# Reshaping an antibody against a ubiquitin-like domain from Naegleria

The target was a ubiquitin-like domain-containing protein from Naegleria, and its sequence may cover just one domain.

Target sequence: MSMYVRIKQFKTTIFLHCDPIDTVLQLKERIKQLLNISEEHQRLYAVVGDDELQNDATLEELKIANDAVLYLTRFNEESQTWENINIPQPASDYDDQNEEED

The binder was an antibody Fv.

Starting design: VH: QVQLVQSGAEVKKPGASVKVSCRASGYTFLLYFISWVRQAPGQGLEWMGWIAAYYGYADYSQKLQGRVTMTTDTSTNTVYMELRTLQSDDTAVYYCARQPIIYDDDSDYNGLDVWGQGTTVTVSS VL: DVVMTQSPLSLPVTLGQPASISCRSSQSFDNEDDLNYFNWFQQGPGQSPRRLIYKISNRASGVPDRFSGSGSGTDFTLKISRVEAEDVGVYYCMQSLKLPFTFGGGTKVEIK

Modelled complex:
Amino acid sequence: MSMYVRIKQFKTTIFLHCDPIDTVLQLKERIKQLLNISEEHQRLYAVVGDDELQNDATLEELKIANDAVLYLTRFNEESQTWENINIPQPASDYDDQNEEED
Amino acid sequence: QVQLVQSGAEVKKPGASVKVSCRASGYTFLLYFISWVRQAPGQGLEWMGWIAAYYGYADYSQKLQGRVTMTTDTSTNTVYMELRTLQSDDTAVYYCARQPIIYDDDSDYNGLDVWGQGTTVTVSS
Amino acid sequence: DVVMTQSPLSLPVTLGQPASISCRSSQSFDNEDDLNYFNWFQQGPGQSPRRLIYKISNRASGVPDRFSGSGSGTDFTLKISRVEAEDVGVYYCMQSLKLPFTFGGGTKVEIK
């Protein structure tokens, strides 16, 4: 009955195993164990531009499927601001094969 | 340094089971998946599934679903792969290989960077 | 399942000459993040596979600079600029973009 999600935080990816009945808060608890970020300093998003996922909702209620991508942003305590979501860039051009021109 | 050491070769009859071990050392065991990949004689590589050492959760290829079980023993940093109801076409070399649970696009690899030495399993009547 | 199709299946090469191996994926790698999920492996005779190229074009640690990778979308290429005796073996592309992870059928490089 296990599933996993891909948690994307800027350029870091986490493969996080979970259960459809897990709440968003329970995901944040596991992210805390892996990254040492307290739950209140985490925001999770299923869709870029939507509201953050609420802690008491389950993955099943949110219709989050196996292998789904979720976006994580952290609260920066020094600046007292939240990170922005890092949007993946298209990998469309082959003409020079280096990574600086994506 | 970083090593995956597998158990020795096995000879089995059809209908039996085999359990292959993969012992990890030289790195933080809990932060990696262990994938299992097999290779039949003269054939290519086939991914069987993986297990996350931290949680013990596994994902299996659909072809093997119901016949394969992967488990961990965190006290010995060891992963086990058990394949049940063996048939002759399960004859292969079985490899374990690690893959990070957390990786950074700029500086890390998402691939199978360290492989075990392989375990030959022969299924013959 | 994502199908990875390699060509040629067998590649006899004269020592010191170049070699080129193609891999085509049934799933397109459309985003920069997707590139993380394409790798090349080398398997010498009687050996375990080893990682050769990650993220399409980056050489793994200890891989000589005569190996290079390129590609985008569905079409990828591994090149060896000057084949040496130690390069004999089978080369596999692999995708880890979608479960189940899949390998190409392999390309056997041998000295003729």
């Amino acid at each position: 009955m296990s599933m996993y999600v891909r948690i994307k935080q800027f350029k870091t990816t986490i493969f996080l195993h979970c259960d459809p009945i897990d709440t968003v808060l329970q995901l944040k608890e596991r992210i805390k164990q892996l990254l040492n970020i307290s739950e209140e300093h985490q925001r999770l998003y299923a869709v870029v531009g939507d509201d953050e996922l609420q802690n008491d909702a389950t993955l099943e209620e949110l219709k989050i499927a196996n292998d789904a991508v979720l976006y994580l942003t952290r609260f920066n305590e020094e600046s007292q601001t939240w990170e922005n979501i890092n949007i993946p860039q298209p990998a469309s051009d082959y003409d020079d094969q280096n990574e600086e021109e994506d | 340094q970083v090593q995956l050491v597998q158990s020795g070769a096995e000879v089995k009859k059809p209908g039996a089971s085999v359990k292959v071990s993969c012992r990890a050392s030289g790195y933080t065991f809990l932060l990696y998946f262990i994938s299992w990949v097999r290779q039949a004689p003269g054939q290519g590589l086939e991914w069987m599934g993986w297990i996350a050492a931290y949680y013990g959760y596994a994902d299996y290829s659909q072809k093997l679903q119901g016949r394969v079980t992967m488990t961990t023993d965190t006290s010995t940093n060891t992963v086990y792969m058990e394949l049940r109801t063996l048939q002759s076409d399960d004859t292969a070399v079985y490899y374990c290989a690690r893959q990070p649970i957390i990786y950074d696009d700029d500086s890390d690899y998402n691939g199978l960077d360290v492989w075990g030495q392989g375990t030959t399993v022969t299924v013959s009547s | 399942d994502v199908v990875m199709t390699q060509s040629p299946l067998s590649l006899p090469v004269t020592l010191g000459q170049p070699a080129s191996i193609s891999c085509r994926s049934s799933q397109s790698f459309d985003n920069e993040d997707d590139l993380n999920y394409f790798n090349w492996f080398q398997q010498g005779p009687g050996q375990s596979p080893r990682r050769l190229i990650y993220k399409i074009s980056n050489r793994a640690s200890g891989v000589p600079d005569r190996f290079s990778g390129s590609g985008s979308g569905t079409d990828f290429t591994l090149k060896i600029s000057r084949v040496e005796a130690e390069d004999v073996g089978v080369y596999y592309c692999m995708q880890s973009l979608k479960l189940p992870f899949t390998f190409g059928g392999g390309t056997k490089v041998e000295i003729k």

The site ran across strands bearing Tyr4, Arg6, Lys8 and Thr13 through His17, and onto a helix bearing Arg30 and Leu34. The light chain also reached the target's tail, around Pro88 to Ala91.

Antibody residues carry H: for the heavy chain or L: for the light, numbered sequentially along each; unprefixed residues are the target's. All structures and changes in binding here were predicted, not measured.

## 1. H:Leu30 and H:Tyr57

Lysine in place of H:Leu30, with tryptophan in place of H:Tyr57, made binding more likely, by the model. Neither residue at position 30 made steady contact. In CDR-H2, tyrosine had rested on His17, while the broader tryptophan also reached Arg30 and Leu34. That reach may have helped, though the changes were not separated. Both were carried forward.

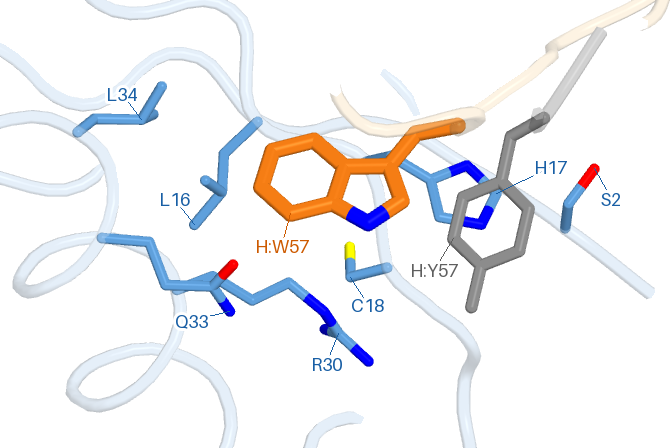
Tryptophan (new, orange) in place of H:Tyr57 (old, gray), with target residues including His17, Arg30 and Leu34 in blue. Throughout, dashed lines are the polar contacts of just the one model drawn; the discussion ignores those that don't recur across predictions.

## 2. L:Asp33

With arginine in place of L:Asp33, the model found the antibody less likely to bind. This CDR-L1 aspartate had formed a salt bridge with Lys8. Arginine lost it and brought positive charge near Arg6, and the pose shifted. Repulsion from this basic patch was a plausible cause.

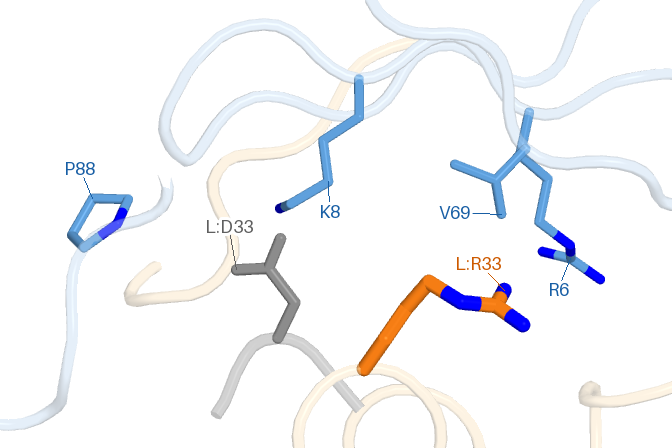
Arginine in place of L:Asp33, with Arg6, Lys8, Val69 and Pro88.

## 3. L:Leu35

Methionine in place of L:Leu35 left the predicted chance of binding about the same. Both hydrophobic side chains lay against Ala91 and Tyr94 in the tail. Leucine stayed.

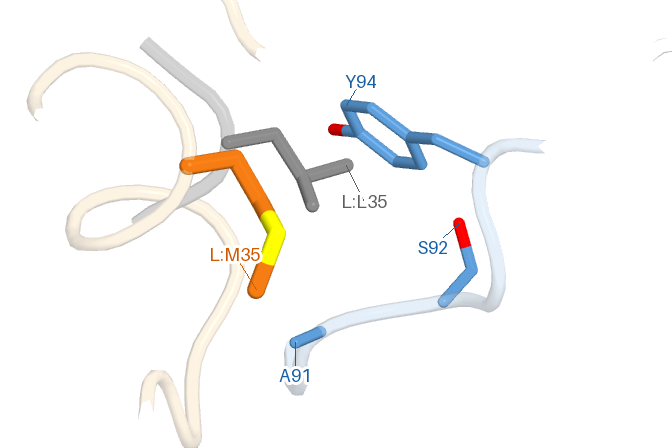
Methionine in place of L:Leu35, with Ala91 and Tyr94.

## 4. H:Ile102 and L:Ser57

A variant with leucine in place of H:Ile102 and aspartate in place of L:Ser57 was less likely to bind, by the model. In CDR-H3, leucine kept isoleucine's contact with Ile14 and added Thr12 and Leu35. The serine had only grazed Tyr94 and Asp95, and aspartate made no lasting contact. Neither change could be blamed alone.

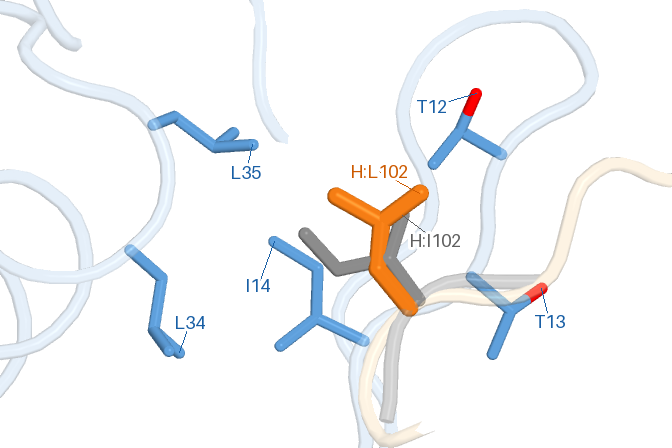
Leucine in place of H:Ile102, with Thr12, Ile14 and Leu35.

## 5. L:Tyr37

Glycine in place of L:Tyr37 lowered the modelled likelihood of binding. The tyrosine had leaned on Phe15, which glycine, lacking a side chain, could not reach. Losing that aromatic cover probably mattered, and glycine may also have loosened CDR-L1.

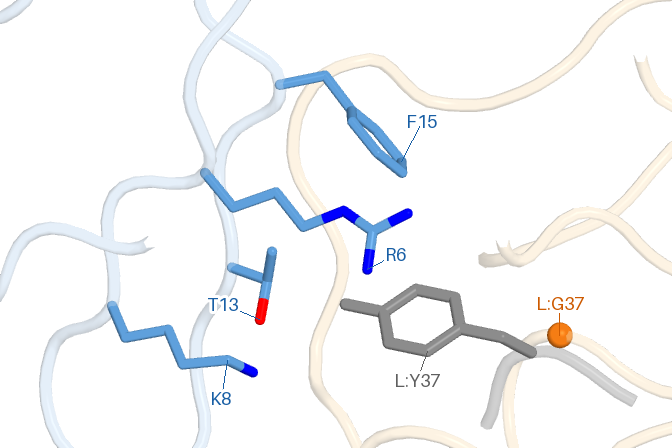
Glycine in place of L:Tyr37, with Arg6 and Phe15.

## 6. L:Leu97

Asparagine in place of L:Leu97 made binding less likely in the model. This CDR-L3 position kept its backbone hydrogen bond to Arg6 and added one to Tyr4. However, the pose moved, CDR-L1 lost backbone bonds to Gln89 and Ala91, and L:Tyr37 left Phe15. Those losses may have outweighed the gains.

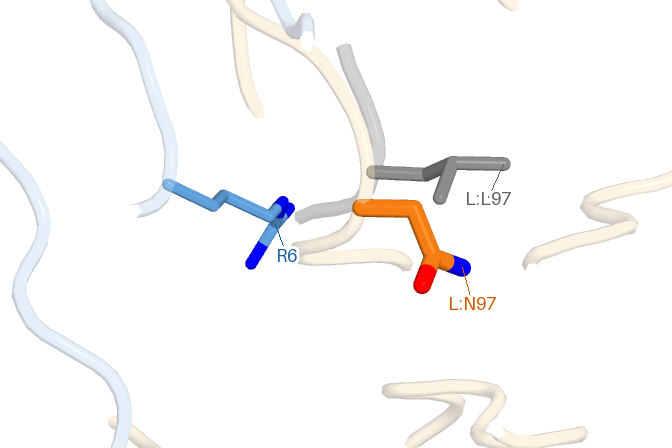
Asparagine in place of L:Leu97 near Arg6, with the old binder laid onto the new pose.

## 7. H:Ile102

With tyrosine in place of H:Ile102, the antibody was far less likely to bind, by the model. Isoleucine had sat against Ile14, but the variant could not be placed reliably, so its contacts were unknown. A large ring may simply have been too bulky there.

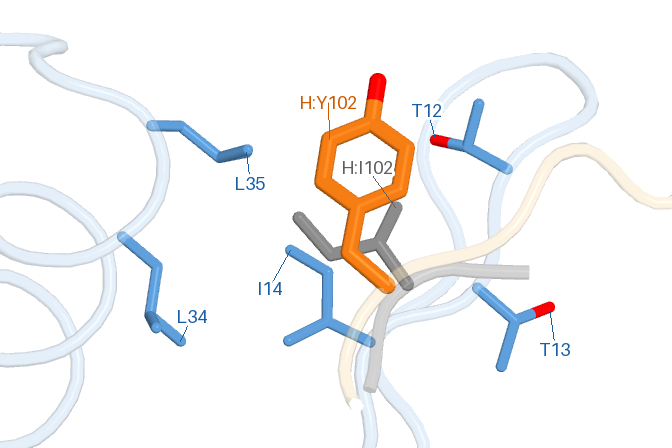
Tyrosine in place of H:Ile102, with Thr12, Ile14, Leu34 and Leu35.

## 8. H:Tyr55

Aspartate in place of H:Tyr55 made the design far more likely to bind, by the model. Tyrosine had touched Leu34 and hydrogen-bonded to the Gln33 backbone. Aspartate instead bonded to His17, a natural partner for a carboxylate.

The pose shifted: H:Tyr54 also bonded to His17, while H:Lys30 took over the Gln33 backbone and H:Leu31 covered Leu34. The smaller residue apparently allowed a better fit, despite CDR-L1 losing its backbone bonds to the tail. This became the best design so far.

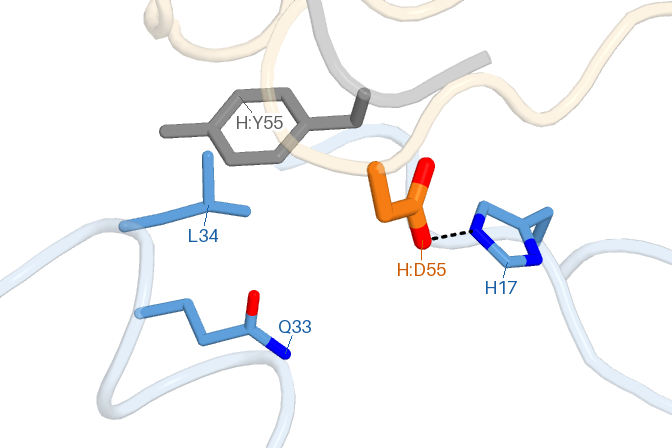
Aspartate in place of H:Tyr55, with His17, Gln33 and Leu34.

## 9. H:Trp57

The model judged binding far less likely with leucine in place of H:Trp57. Tryptophan had spanned Ser2 and His17, whereas leucine reached only His17. The pose changed, and H:Tyr54 lost its His17 bond. A flat ring may have supported this corner better than a branched chain.

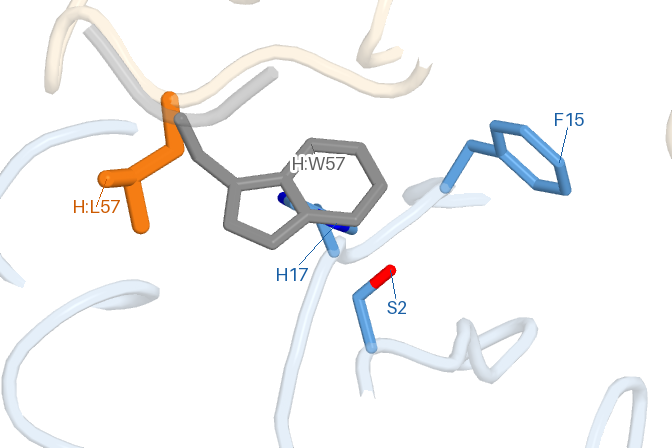
Leucine in place of H:Trp57, with Ser2, Phe15 and His17.

## 10. H:Trp57 and H:Ile101

Phenylalanine in place of H:Trp57, plus leucine in place of H:Ile101, left the variant about as likely to bind, by the model. Phenylalanine preserved the contacts with Ser2 and His17, consistent with a preference for rings. Leucine kept the backbone bond to Phe15 but lost touch with Leu34. The two effects could have offset each other, and neither change was kept.

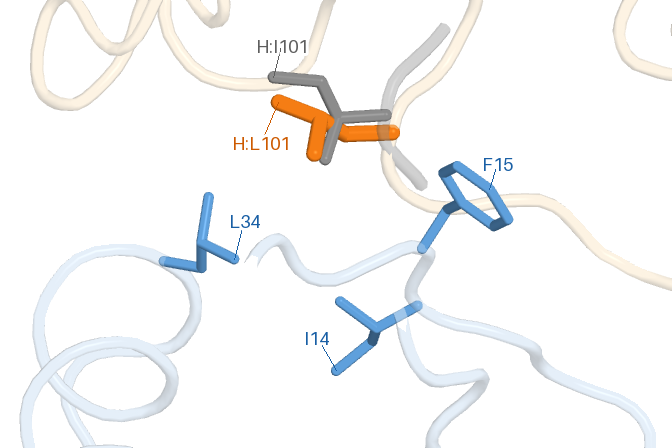
Leucine in place of H:Ile101, with Ile14, Phe15 and Leu34.

## 11. H:Asp105

Glutamine in place of H:Asp105 made little difference to the predicted chance of binding. It gave up a salt bridge with Lys8 and a hydrogen bond to Thr13, but retained the packing and backbone bond with Lys11. The charge therefore seemed dispensable, though aspartate stayed.

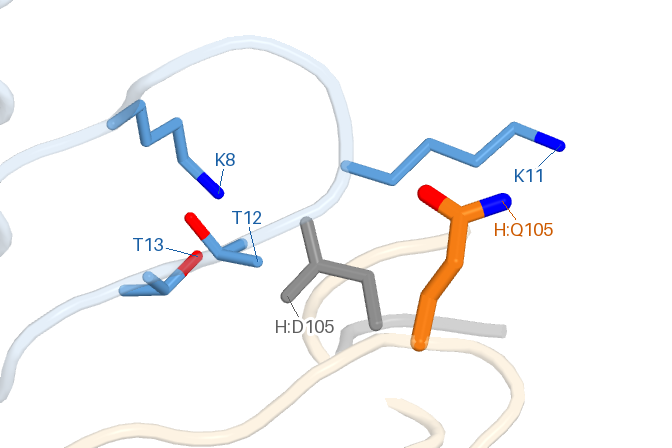
Glutamine in place of H:Asp105, with Lys8, Lys11 and Thr13.

## 12. H:Trp57

Histidine in place of H:Trp57 raised the likelihood of binding, by the model. It still lay against His17, and it hydrogen-bonded to Ser2, which tryptophan had merely touched. H:Phe33 and H:Trp50 gained contacts with Tyr4, but they had also done so in the phenylalanine variant, so the polar ring's new bond was the likelier advantage. Histidine was carried forward.

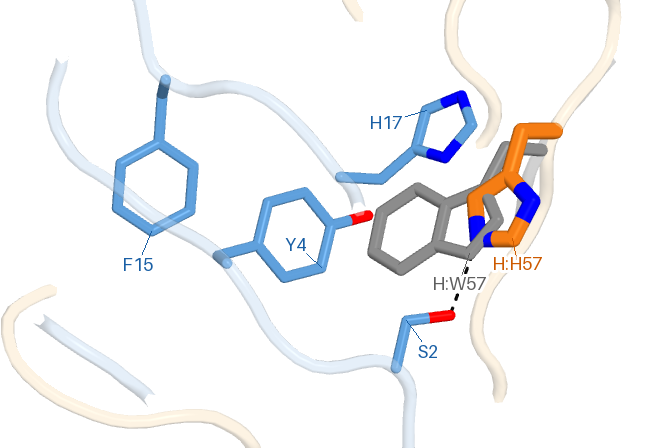
Histidine in place of H:Trp57, with Ser2, Tyr4 and His17.

## 13. H:Tyr103 and L:Asp30

Together, glutamate in place of H:Tyr103 and valine in place of L:Asp30 made binding far less likely in the model. Glutamate kept the backbone bond to Thr13, but its side chain lay on Phe15 instead of Thr13. Heavy-chain contacts with Met1 and Ser2 were also lost. Neither light-chain residue touched the target consistently, though that alone did not clear the valine.

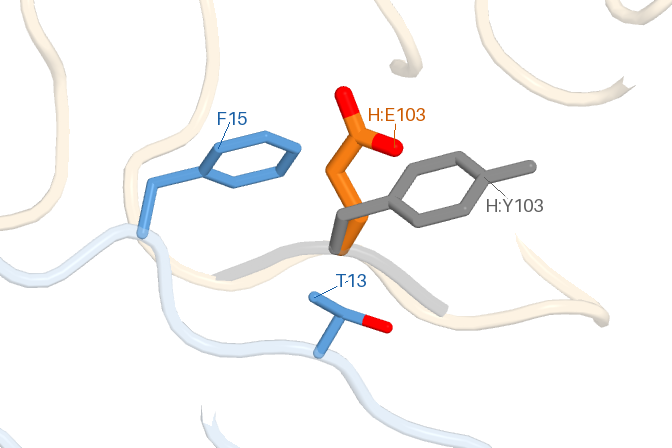
Glutamate in place of H:Tyr103, with Thr13 and Phe15.

## 14. H:Tyr103

Glutamate in place of H:Tyr103, on its own, was also far less likely to bind, by the model, so this change was sufficient for a large drop. Again the backbone bond survived while the side chain moved from Thr13 to Phe15, and contacts with Met1, Tyr4 and Leu34 fell away elsewhere. A charged group was probably a poor substitute for a ring on this uncharged surface.

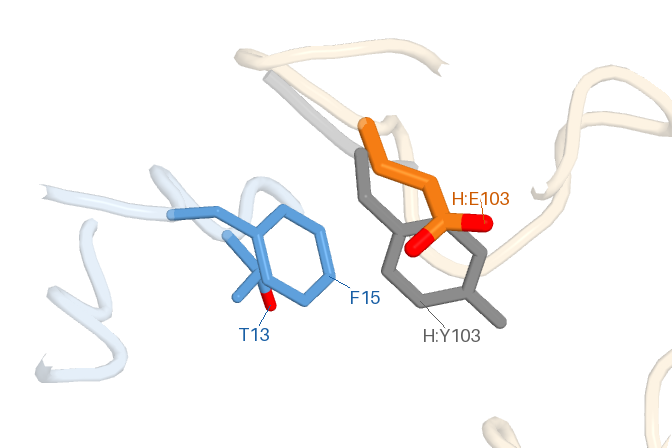
Glutamate in place of H:Tyr103 near Thr13 and Phe15, with the old binder laid onto the new pose.

## 15. H:Tyr54

Tryptophan in place of H:Tyr54 sharply reduced the predicted likelihood of binding. It kept the packing on Arg30, Gln33 and Leu34 and added Leu16, but lost the hydrogen bond to His17. As the pose shifted, H:Lys30 and H:Leu31 lost their contacts with the helix. Tyrosine's size and hydroxyl both appeared to suit this spot.

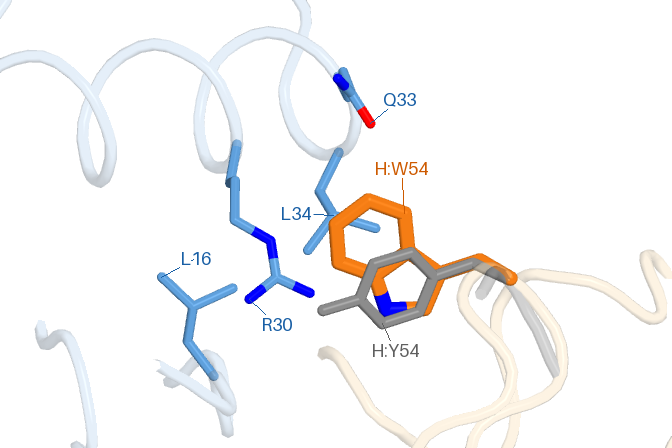
Tryptophan in place of H:Tyr54 near Leu16, Arg30, Gln33 and Leu34, with the old binder laid onto the new pose.

## 16. H:Asn110

With tyrosine in place of H:Asn110, binding was about as likely as before, by the model. Tyrosine reached Phe15, where asparagine had made no steady contact, but L:Asp33 lost a salt bridge with Arg6. The gain and loss may have cancelled, and asparagine remained.

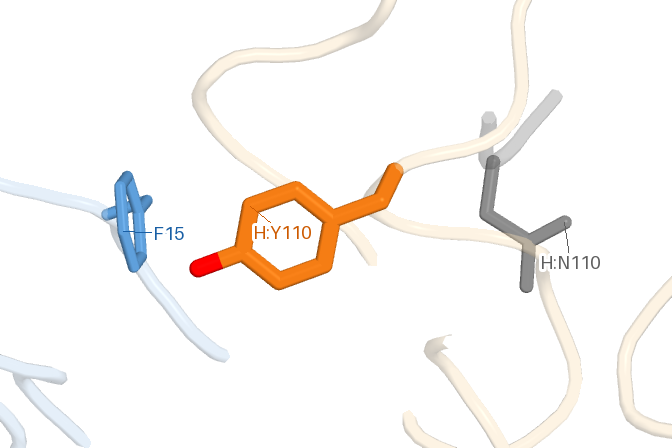
Tyrosine in place of H:Asn110 near Phe15, with the old binder laid onto the new pose.

## 17. H:Phe33

Tryptophan in place of H:Phe33 left the antibody far less likely to bind, by the model. This CDR-H1 phenylalanine had nestled against Tyr4 and Phe15, while tryptophan touched Tyr4 and His17. Light-chain contacts with Arg6 and Met1 also disappeared, suggesting that the larger ring disturbed a snug fit.

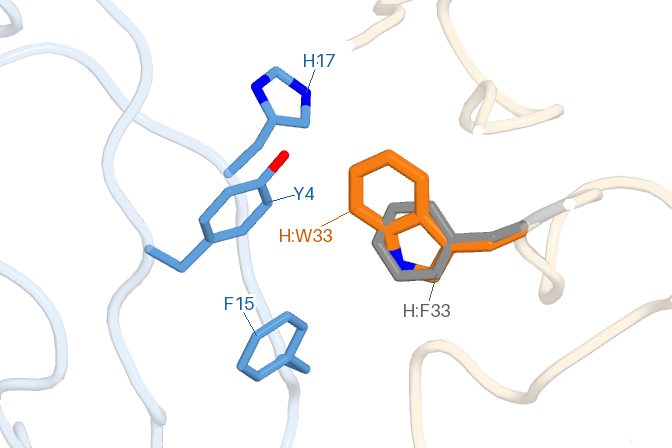
Tryptophan in place of H:Phe33 near Tyr4, Phe15 and His17, with the old binder laid onto the new pose.

## The final design

The best design overall was variant 12, which differed from the start by H:Lys30, H:Asp55 and H:His57. By the model, it was far more likely to bind than the starting antibody, and its interface was predicted with confidence.

Final design: VH: QVQLVQSGAEVKKPGASVKVSCRASGYTFKLYFISWVRQAPGQGLEWMGWIAAYDGHADYSQKLQGRVTMTTDTSTNTVYMELRTLQSDDTAVYYCARQPIIYDDDSDYNGLDVWGQGTTVTVSS VL: DVVMTQSPLSLPVTLGQPASISCRSSQSFDNEDDLNYFNWFQQGPGQSPRRLIYKISNRASGVPDRFSGSGSGTDFTLKISRVEAEDVGVYYCMQSLKLPFTFGGGTKVEIK

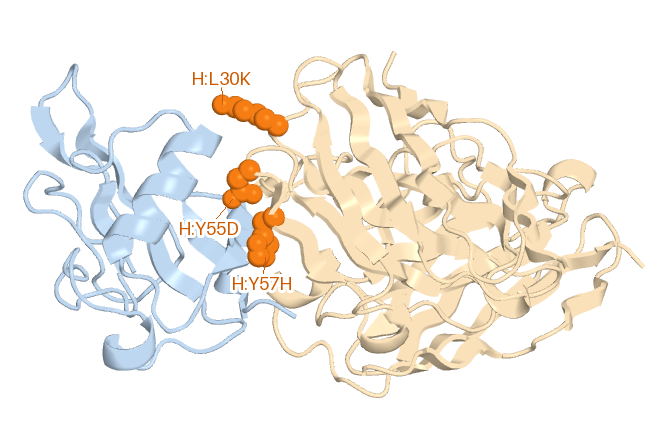
The whole final complex, with the target pale blue, the binder pale orange and side chains that differ from the start as orange spheres.

## What this target wants

The predictions favored a CDR-H3 that ran along the target's strand, with backbone bonds from H:Ile101, H:Tyr103 and H:Asp105 to Phe15, Thr13 and Lys11. They favored a compact hydrophobic residue at H:102 against Ile14 and a ring at H:103, while H:105 tolerated losing its charge.

Around His17, they favored polar partners: tyrosine at H:54, aspartate at H:55 and a small hydrogen-bonding ring at H:57 that also reached Ser2. H:Phe33 and H:Trp50 covered Tyr4 and Phe15, H:Lys30 and H:Leu31 held the helix, and the acidic L:Asp33 faced Arg6 and Lys8.

The predictions argued against bulkier rings at H:33, H:54 and H:102, leucine at H:57, glutamate at H:103, arginine at L:33, glycine at L:37 and asparagine at L:97. Extra contacts often brought no predicted gain when established ones were lost along the way.